An acidic protein surface with a small hydrophobic patch poses a chemical problem: a binder has to cover the greasy side chains without stranding the carboxylates around them. Here that surface belonged to an N-acetyltransferase domain-containing protein, and the binder was a nanobody. All structures and changes in binding below were computed, and none was measured. Numbering runs sequentially along each chain, without an antibody scheme.

Target (possibly a single domain): MKIIECKSSELDDVASLFDAYRRFYGQKENLIESTAFISERLNNSDSVIFIAYSGADKPLGFVQLYPSFSSVAMKRMWYLNDLFVNESARKQGVAKSLLQHVKQFAIDTDAFTVKLATAVDNIEAKSLYISEGYTKVTAFDHYTQRVESV

Starting nanobody: QVQLQESGGGLVQPGGSLRLSCAASGFTVSDYDMGWFRQAPGKEREFVAASFSRLGITNYADSVKGRFTISTDNAKNTVYLQMNSLNSGDTAVYYCAARGRTGYTIARPEGAEYWGQGTQVTVSS

Predicted starting complex, target first:
């Protein structure tokens, strides 16, 4: 298994994984829109994407990080927004390997933390993150406001 | 074919400054993460500075933070290392490196696919 940073040559592979990721969360298949979204992230350099390949160069999974900052620490942080492994590649250590790669990337880019959110009922993801050294943050409430006009 | 050629090394007094250059051919430096490493006699090659070009992020070894600056000139396809406030601990051969397609970042020697031949920096007391 090899993990590399996604560039234009990996776009189609990541877009397929990203579309499958969106379908896992109940969205409709839309490879065209998924490809356009990932292409825009790469062209604007506003995310970092790592993709895992098998020894036969089959796409196994991906992770997408958004850059951010901790104001109190006055340091960079990475927001791990997407982590997905193809159903056929699950329980083979792919997600663990991607998380370990993210940790090393965060260290090497002088980041303070890697932050993520997961569904409250996703027991498998919670167990994985805890085993990889993540801790649950309980000191803050999270709020959102939809800002589109109707 | 990819080539990296360092220049700008030499003898300098403590507290002095040098600027190292790394001219690249066979690829565009803005498409690659670029780094500087150094090796003192009898020691392992150690990380000095990295430029994560696409992200606009730089990182430095703790021993050089605040004194060294990595930069690029895309028009000249060249990477620089500005070294200020030099001390005897900075004496080494300095290597320019470009990241390959490995799992490691350019902040690790294992992350480099291409290396220059090195340029000697000597800080005399």
């Amino acid at each position: 298994m090899k993990i590399i940073e996604c560039k234009s040559s990996e776009l189609d592979d990541v877009a397929s994984l990203f579309d499958a990721y969106r379908r896992f969360y109940g969205q409709k298949e839309n490879l065209i829109e998924s490809t356009a979204f990932i292409s825009e992230r790469l062209n604007n350099s506003d995310s970092v994407i790592f993709i895992a390949y098998s020894g036969a160069d089959k796409p196994l999974g991906f992770v997408q990080l958004y850059p951010s900052f901790s104001s109190v620490a006055m340091k960079r942080m990475w927001y791990l927004n997407d982590l997905f492994v193809n159903e056929s590649a699950r329980k083979q250590g792919v997600a663990k390997s991607l998380l370990q790669h993210v940790k090393q990337f965060a260290i090497d880019t002088d980041a303070f933390t890697v932050k993520l959110a997961t569904a409250v009922d996703n027991i498998e993801a919670k167990s994985l993150y805890i085993s990889e050294g993540y801790t649950k943050v309980t000191a803050f409430d999270h709020y959102t406001q939809r800002v589109e006009s109707v | 074919q990819v080539q990296l050629q360092e220049s700008g090394g030499g003898l300098v007094q403590p507290g002095g400054s040098l600027r190292l250059s790394c001219a690249a051919s066979g690829f565009t430096v803005s498409d690659y993460d670029m780094g500087w490493f150094r090796q003192a006699p009898g020691k392992e090659r150690e990380f000095v500075a990295a430029s994560f070009s696409r992200l606009g992020i730089t990182n430095y070894a703790d021993s050089v933070k605040g004194r060294f600056t990595i930069s690029t000139d895309n028009a000249k396809n060249t990477v620089y290392l500005q070294m200020n406030s030099l001390n005897s601990g900075d004496t080494a051969v300095y290597y320019c490196a470009a990241r390959g397609r490995t799992g490691y970042t350019i902040a690790r020697p294992e992350g480099a696919e291409y290396w220059g031949q090195g340029t000697q920096v000597t800080v005399s007391s």

At the start, the binder's CDR2 residues F52, L55 and I57 covered target V48, W78, F105 and T109. Binder R54 and R99 formed salt bridges with target E5, as did binder R101 with target E10 and binder R108 with target D108. This design served as the first lead.

## Variant 1

Given R54E+N59H in CDR2, the binder was predicted to bind worse. No reliable pose emerged. Glutamate would face target E5 in place of arginine, suggesting repulsion, but the binder also gave up N59, which had hydrogen-bonded to the backbone of target D108.

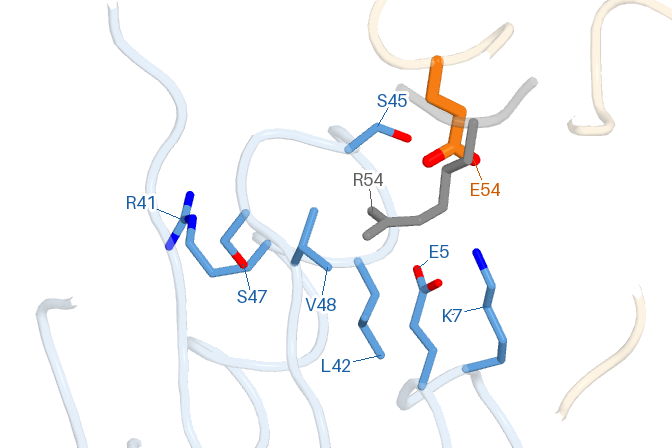
R54E near target E5, S45 and S47, with the old side chain gray, the new one orange and target residues blue. Only one of the repeated predictions is pictured each time, with dashes for its possible hydrogen bonds; only those that persist from model to model count as bonds in the text.

## Variant 2

The model suggested that Y32D+Y104T raised affinity, and this became the current lead. Neither tyrosine had held a consistent contact. D32 in CDR1 only grazed target K7, and T104 in CDR3 grazed target I3 and H101. Some contacts disappeared, including the salt bridge from binder K65 to target D110, so the contacts left the gain unexplained.

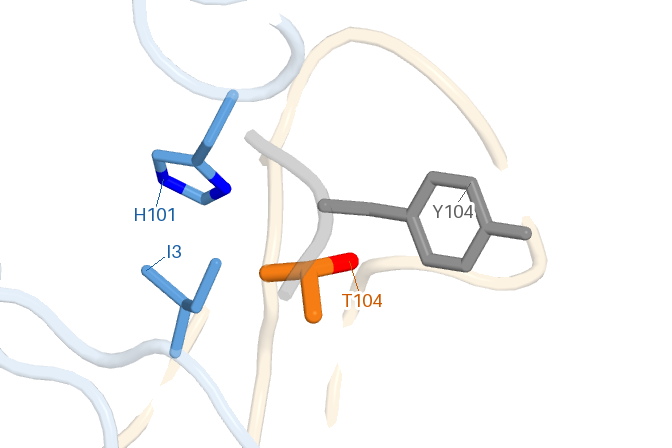
Y104T beside target I3 and H101.

## Variant 3

With E113D, predicted affinity stayed about where it was, and the mutation was not kept. Neither acid at this CDR3 position engaged the target. A salt bridge appeared between binder D32 and target K7, without evident benefit.

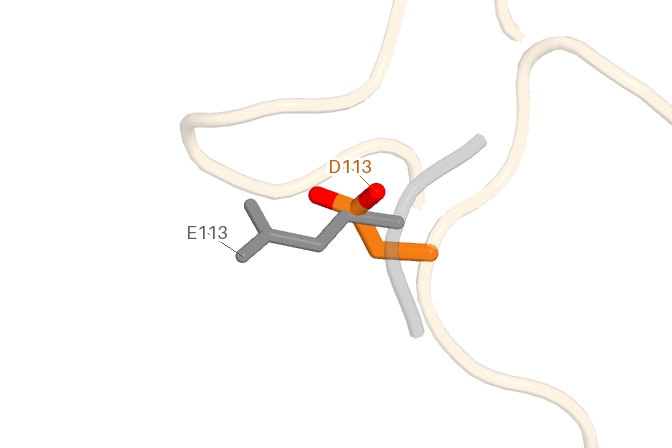
E113D, with no target residue close enough to draw.

## Variant 4

Carrying T104E+A107L in CDR3, the binder was expected to fall far behind the current lead. E104 lost threonine's light touch on target I3 and H101, while L107 lay against target D108 as alanine had. Added charge on an acidic surface or added bulk beside a carboxylate could have been responsible.

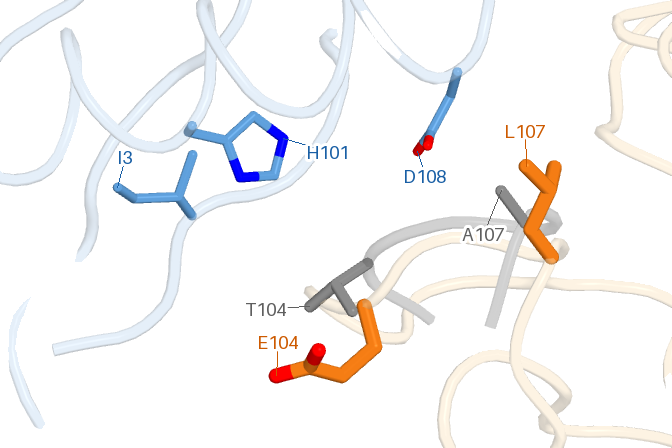
T104E+A107L with target I3, H101 and D108.

## Variant 5

The R101N variant was predicted to bind less strongly. In CDR3, arginine had formed a salt bridge with target E10, whereas the shorter, neutral asparagine merely brushed target I4. Losing that charge pair was the likely cost, despite small contact gains elsewhere.

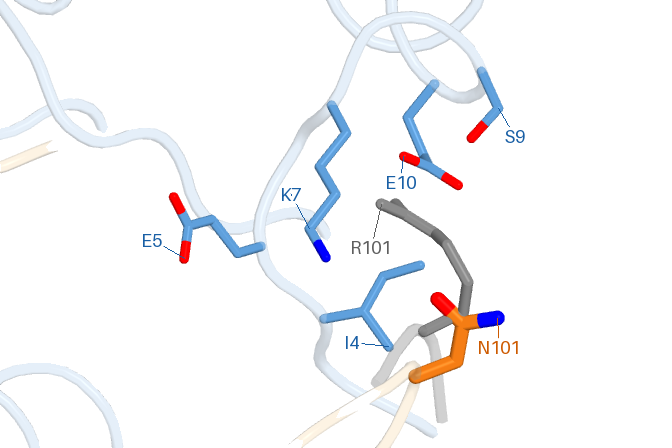
R101N near target I4, E5 and E10.

## Variant 6

Given M34V+R99K, the binder was predicted to bind better, and both mutations entered the current lead. Position 34 in CDR1 made no lasting target contact with either residue. In CDR3, K99 kept the salt bridge to target E5 without arginine's closeness to the positive target K7. Less repulsion may have helped, though valine's contribution was not separated.

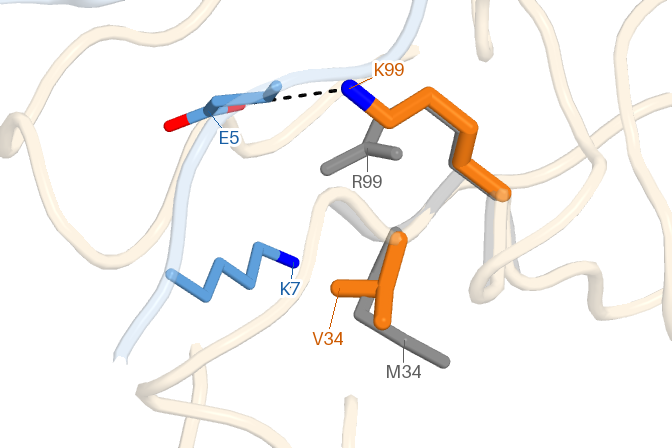
M34V+R99K with target E5 and K7.

## Variant 7

The model suggested that K99A lowered affinity. Alanine could neither reach target E5 nor offset its charge, and the salt bridge vanished. This single mutation implied that the CDR3 lysine was useful in that lead.

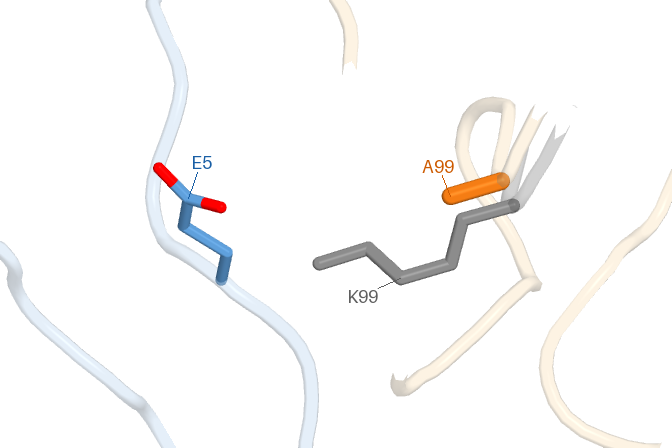
K99A opposite target E5.

## Variant 8

With T105N in CDR3, predicted affinity fell. Both side chains hydrogen-bonded to target D108, so the contacts did not explain the drop. Threonine's compact, branched shape may have suited the loop better.

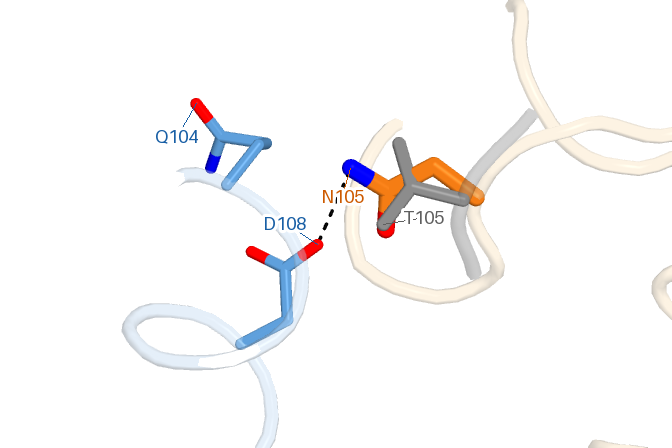
T105N beside target Q104 and D108.

## Variant 9

With A112I included, the binder was expected to outbind the current lead by a wide margin, and it took over as lead. Neither residue at this CDR3 position held a target contact. Elsewhere, binder N59 settled against target D110 and binder T105 against target Q104, while binder R54 moved from target S45 toward K7 and the bridge from binder K99 to target E5 was lost. The larger side chain may have acted indirectly, by reshaping or supporting the loop.

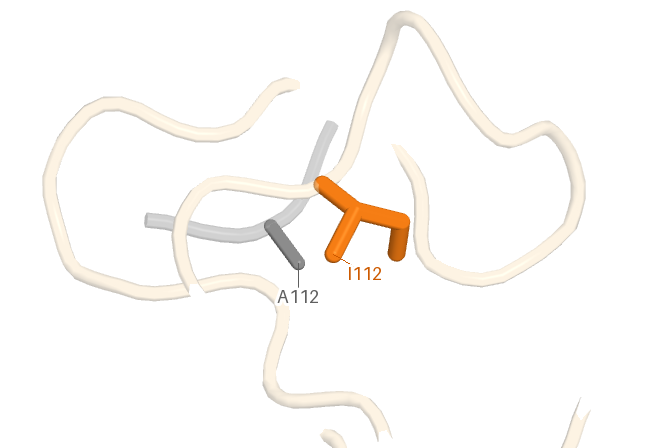
A112I, with no target residue near enough to show.

## Variant 10

The R54T+R101K variant was computed to bind far less strongly. In CDR2, T54 lost the salt bridge to target E5. In CDR3, K101 still paired with target E10 and gained a hydrogen bond to target S9, but lacked arginine's hold on the target's E5 backbone and K7. Binder K99 regained its bridge to target E5, which evidently did not compensate.

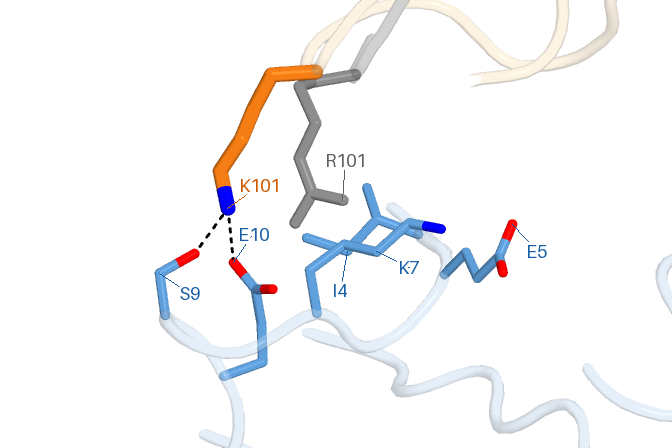
R101K among target E5, K7, S9 and E10.

## Variant 11

Given F52Y+A107T, the binder was predicted to bind far worse. Y52 in CDR2 stayed against target D108 and T109 and added a hydrogen bond to the D108 backbone. T107 in CDR3 also hydrogen-bonded to that target residue, which alanine had only skimmed. The new bonds may not have repaid the cost of stripping water from the hydroxyls and fitting them in.

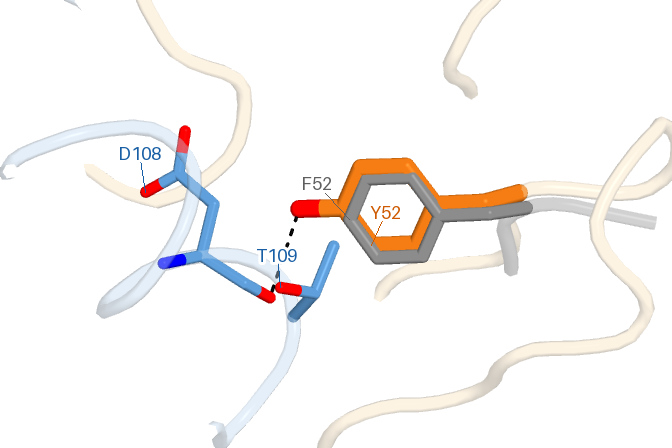
F52Y against target D108 and T109.

## Variant 12

The model suggested that L55K+R101I left affinity far lower. It could not place the binder reliably. Lysine introduced charge where CDR2 had covered target V48 and F105, and isoleucine removed the CDR3 partner of target E10. Either mismatch could have been damaging.

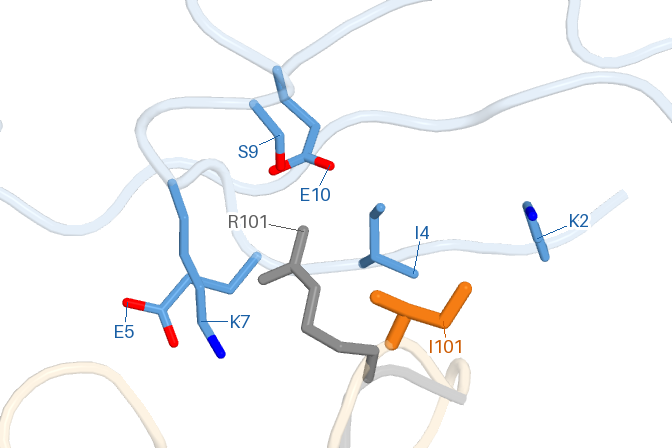
R101I near target E5, K7 and E10.

## Variant 13

With I57R in CDR2, predicted affinity fell sharply. Isoleucine had nestled against target R76, W78 and T109, whereas arginine yielded no trustworthy pose. Although the surface was acidic overall, a long cation here plausibly disrupted hydrophobic packing and repelled target R76.

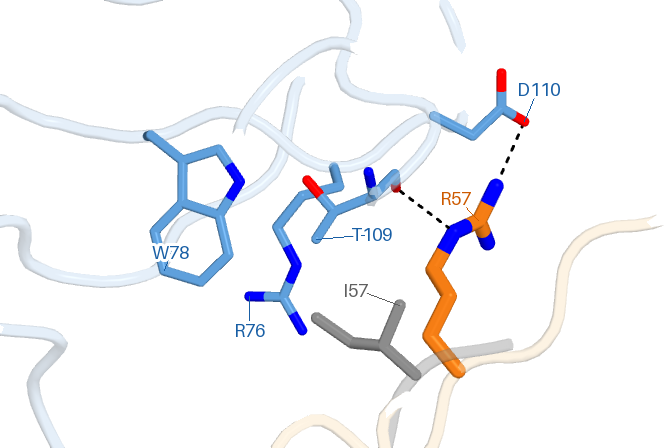
I57R near target R76, W78 and T109.

## Variant 14

Carrying L55F+T104Y, the binder was expected to track the current lead closely, and neither mutation was kept. F55 preserved the CDR2 contacts with target V48 and F105 and also reached target W78. The restored CDR3 tyrosine leaned on target Q104. The patch appeared to accept a larger nonpolar residue, although opposing effects could have cancelled.

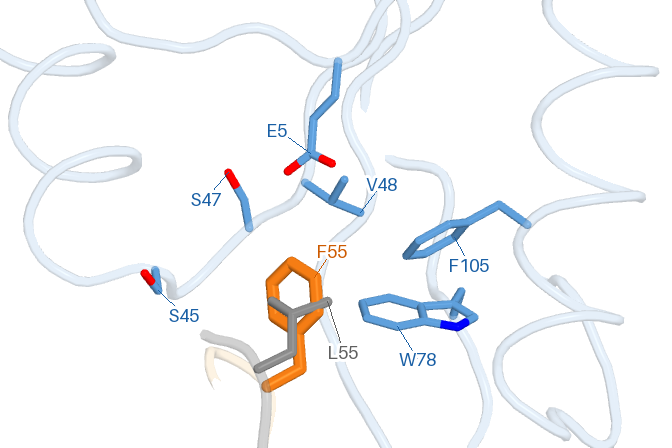
L55F beside target V48, W78 and F105.

## Variant 15

The L55Y+I106K variant was predicted to bind much more weakly. Y55 in CDR2 hydrogen-bonded to target E5 and kept contact with target V48, but left target F105. K106 in CDR3 formed no salt bridge and only skimmed target D108, where isoleucine had fitted closely. Both mutations traded away packing, a possible reason for the loss.

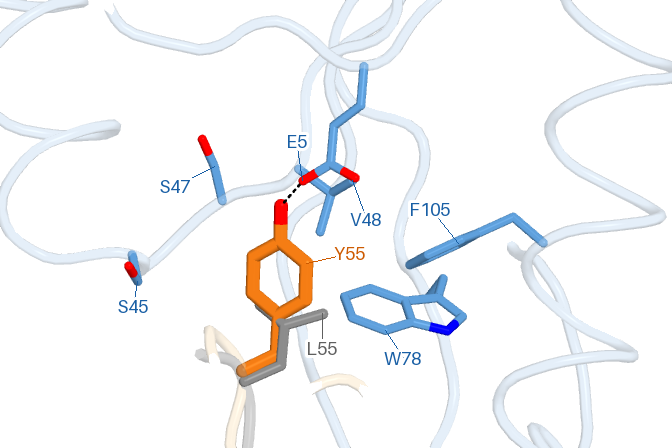
L55Y near target E5, V48 and F105.

## Variant 16

Given F52Y+R54K in CDR2, the binder was predicted to bind far worse. Y52 again hydrogen-bonded to the backbone of target D108, but now rested only on target T109. K54 kept the positive charge yet missed target E5, just brushing target L42 and S45. Binder R101 also lost its bond to that glutamate's backbone. Charge alone seemed insufficient at position 54, though the tyrosine confounded the comparison.

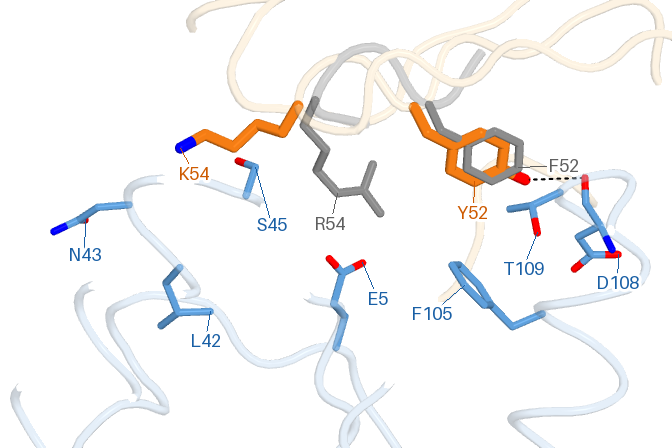
F52Y+R54K with target E5, S45, D108 and T109.

## Variant 17

The model suggested that I57W+N59R in CDR2 lowered affinity greatly. W57 retained isoleucine's partners and added target P67. R59 hydrogen-bonded to the backbone of target I107 and D108 but left target D110. Meanwhile, binder R101 lost its grip on the target's E5 backbone and K7, so the added bulk may have shifted the whole binder.

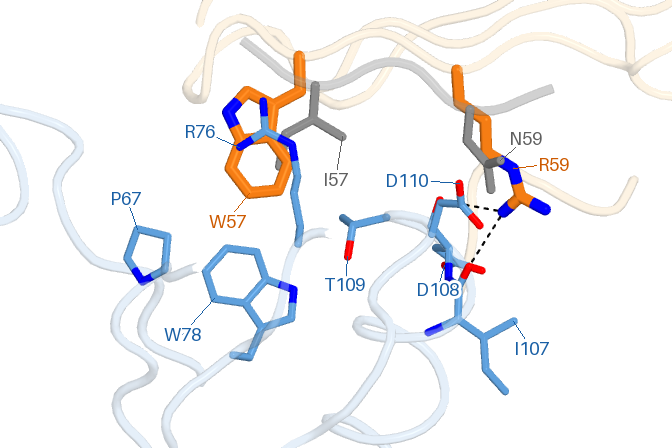
I57W+N59R with target P67, R76, W78, D108 and D110.

## Variant 18

With D31E in CDR1, predicted affinity was essentially unchanged, and the mutation was not kept. Both residues hydrogen-bonded to target K7 through their own backbone, which probably made side-chain length unimportant.

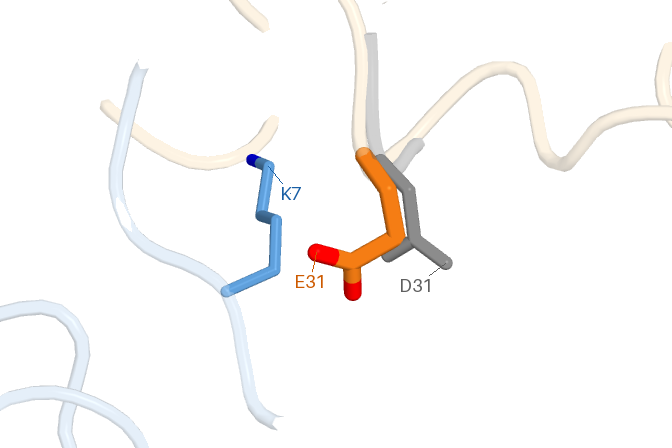
D31E beside target K7.

## What the target asks of a binder

The best design was variant 9, carrying Y32D+M34V+R99K+Y104T+A112I. It was predicted to bind far better than the start, with a confidently modelled interface.

Final nanobody: QVQLQESGGGLVQPGGSLRLSCAASGFTVSDDDVGWFRQAPGKEREFVAASFSRLGITNYADSVKGRFTISTDNAKNTVYLQMNSLNSGDTAVYYCAAKGRTGTTIARPEGIEYWGQGTQVTVSS

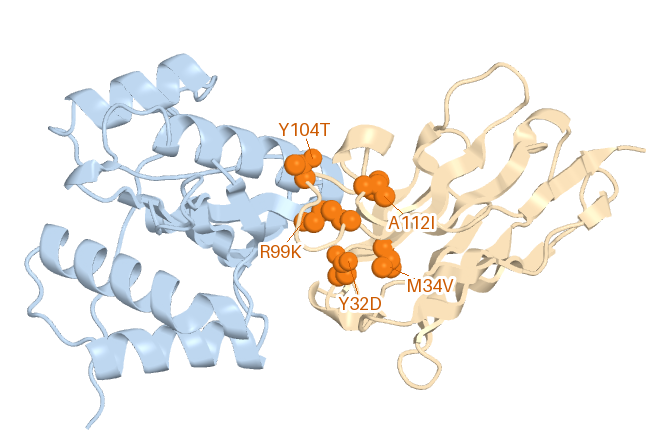
The final complex, with the target pale blue, the binder pale orange and side chains that differ from the start as orange spheres.

The predictions favored a nonpolar CDR2 core: binder F52 against target D108 and T109, leucine or perhaps phenylalanine at 55 against target V48 and F105, and I57 against target R76, W78 and T109. Around it, they favored binder arginines at 54 and 101 for target E5 and E10, with N59 and T105 hydrogen-bonding to target D108. Evidence was clearest at binder positions 57, 101 and 105, which were mutated alone.

Just off the interface, the predictions strongly favored isoleucine over alanine at binder position 112. Lysine at 99 had also been preferred to alanine, although its salt bridge was absent from the final design.

Variants that put charge or hydroxyls into the core, replaced either of those arginines, or enlarged binder A107 all fared worse in the model, often as paired mutations. Extra hydrogen bonds did not rescue them, and preserving the existing fit appeared to matter more than adding contacts.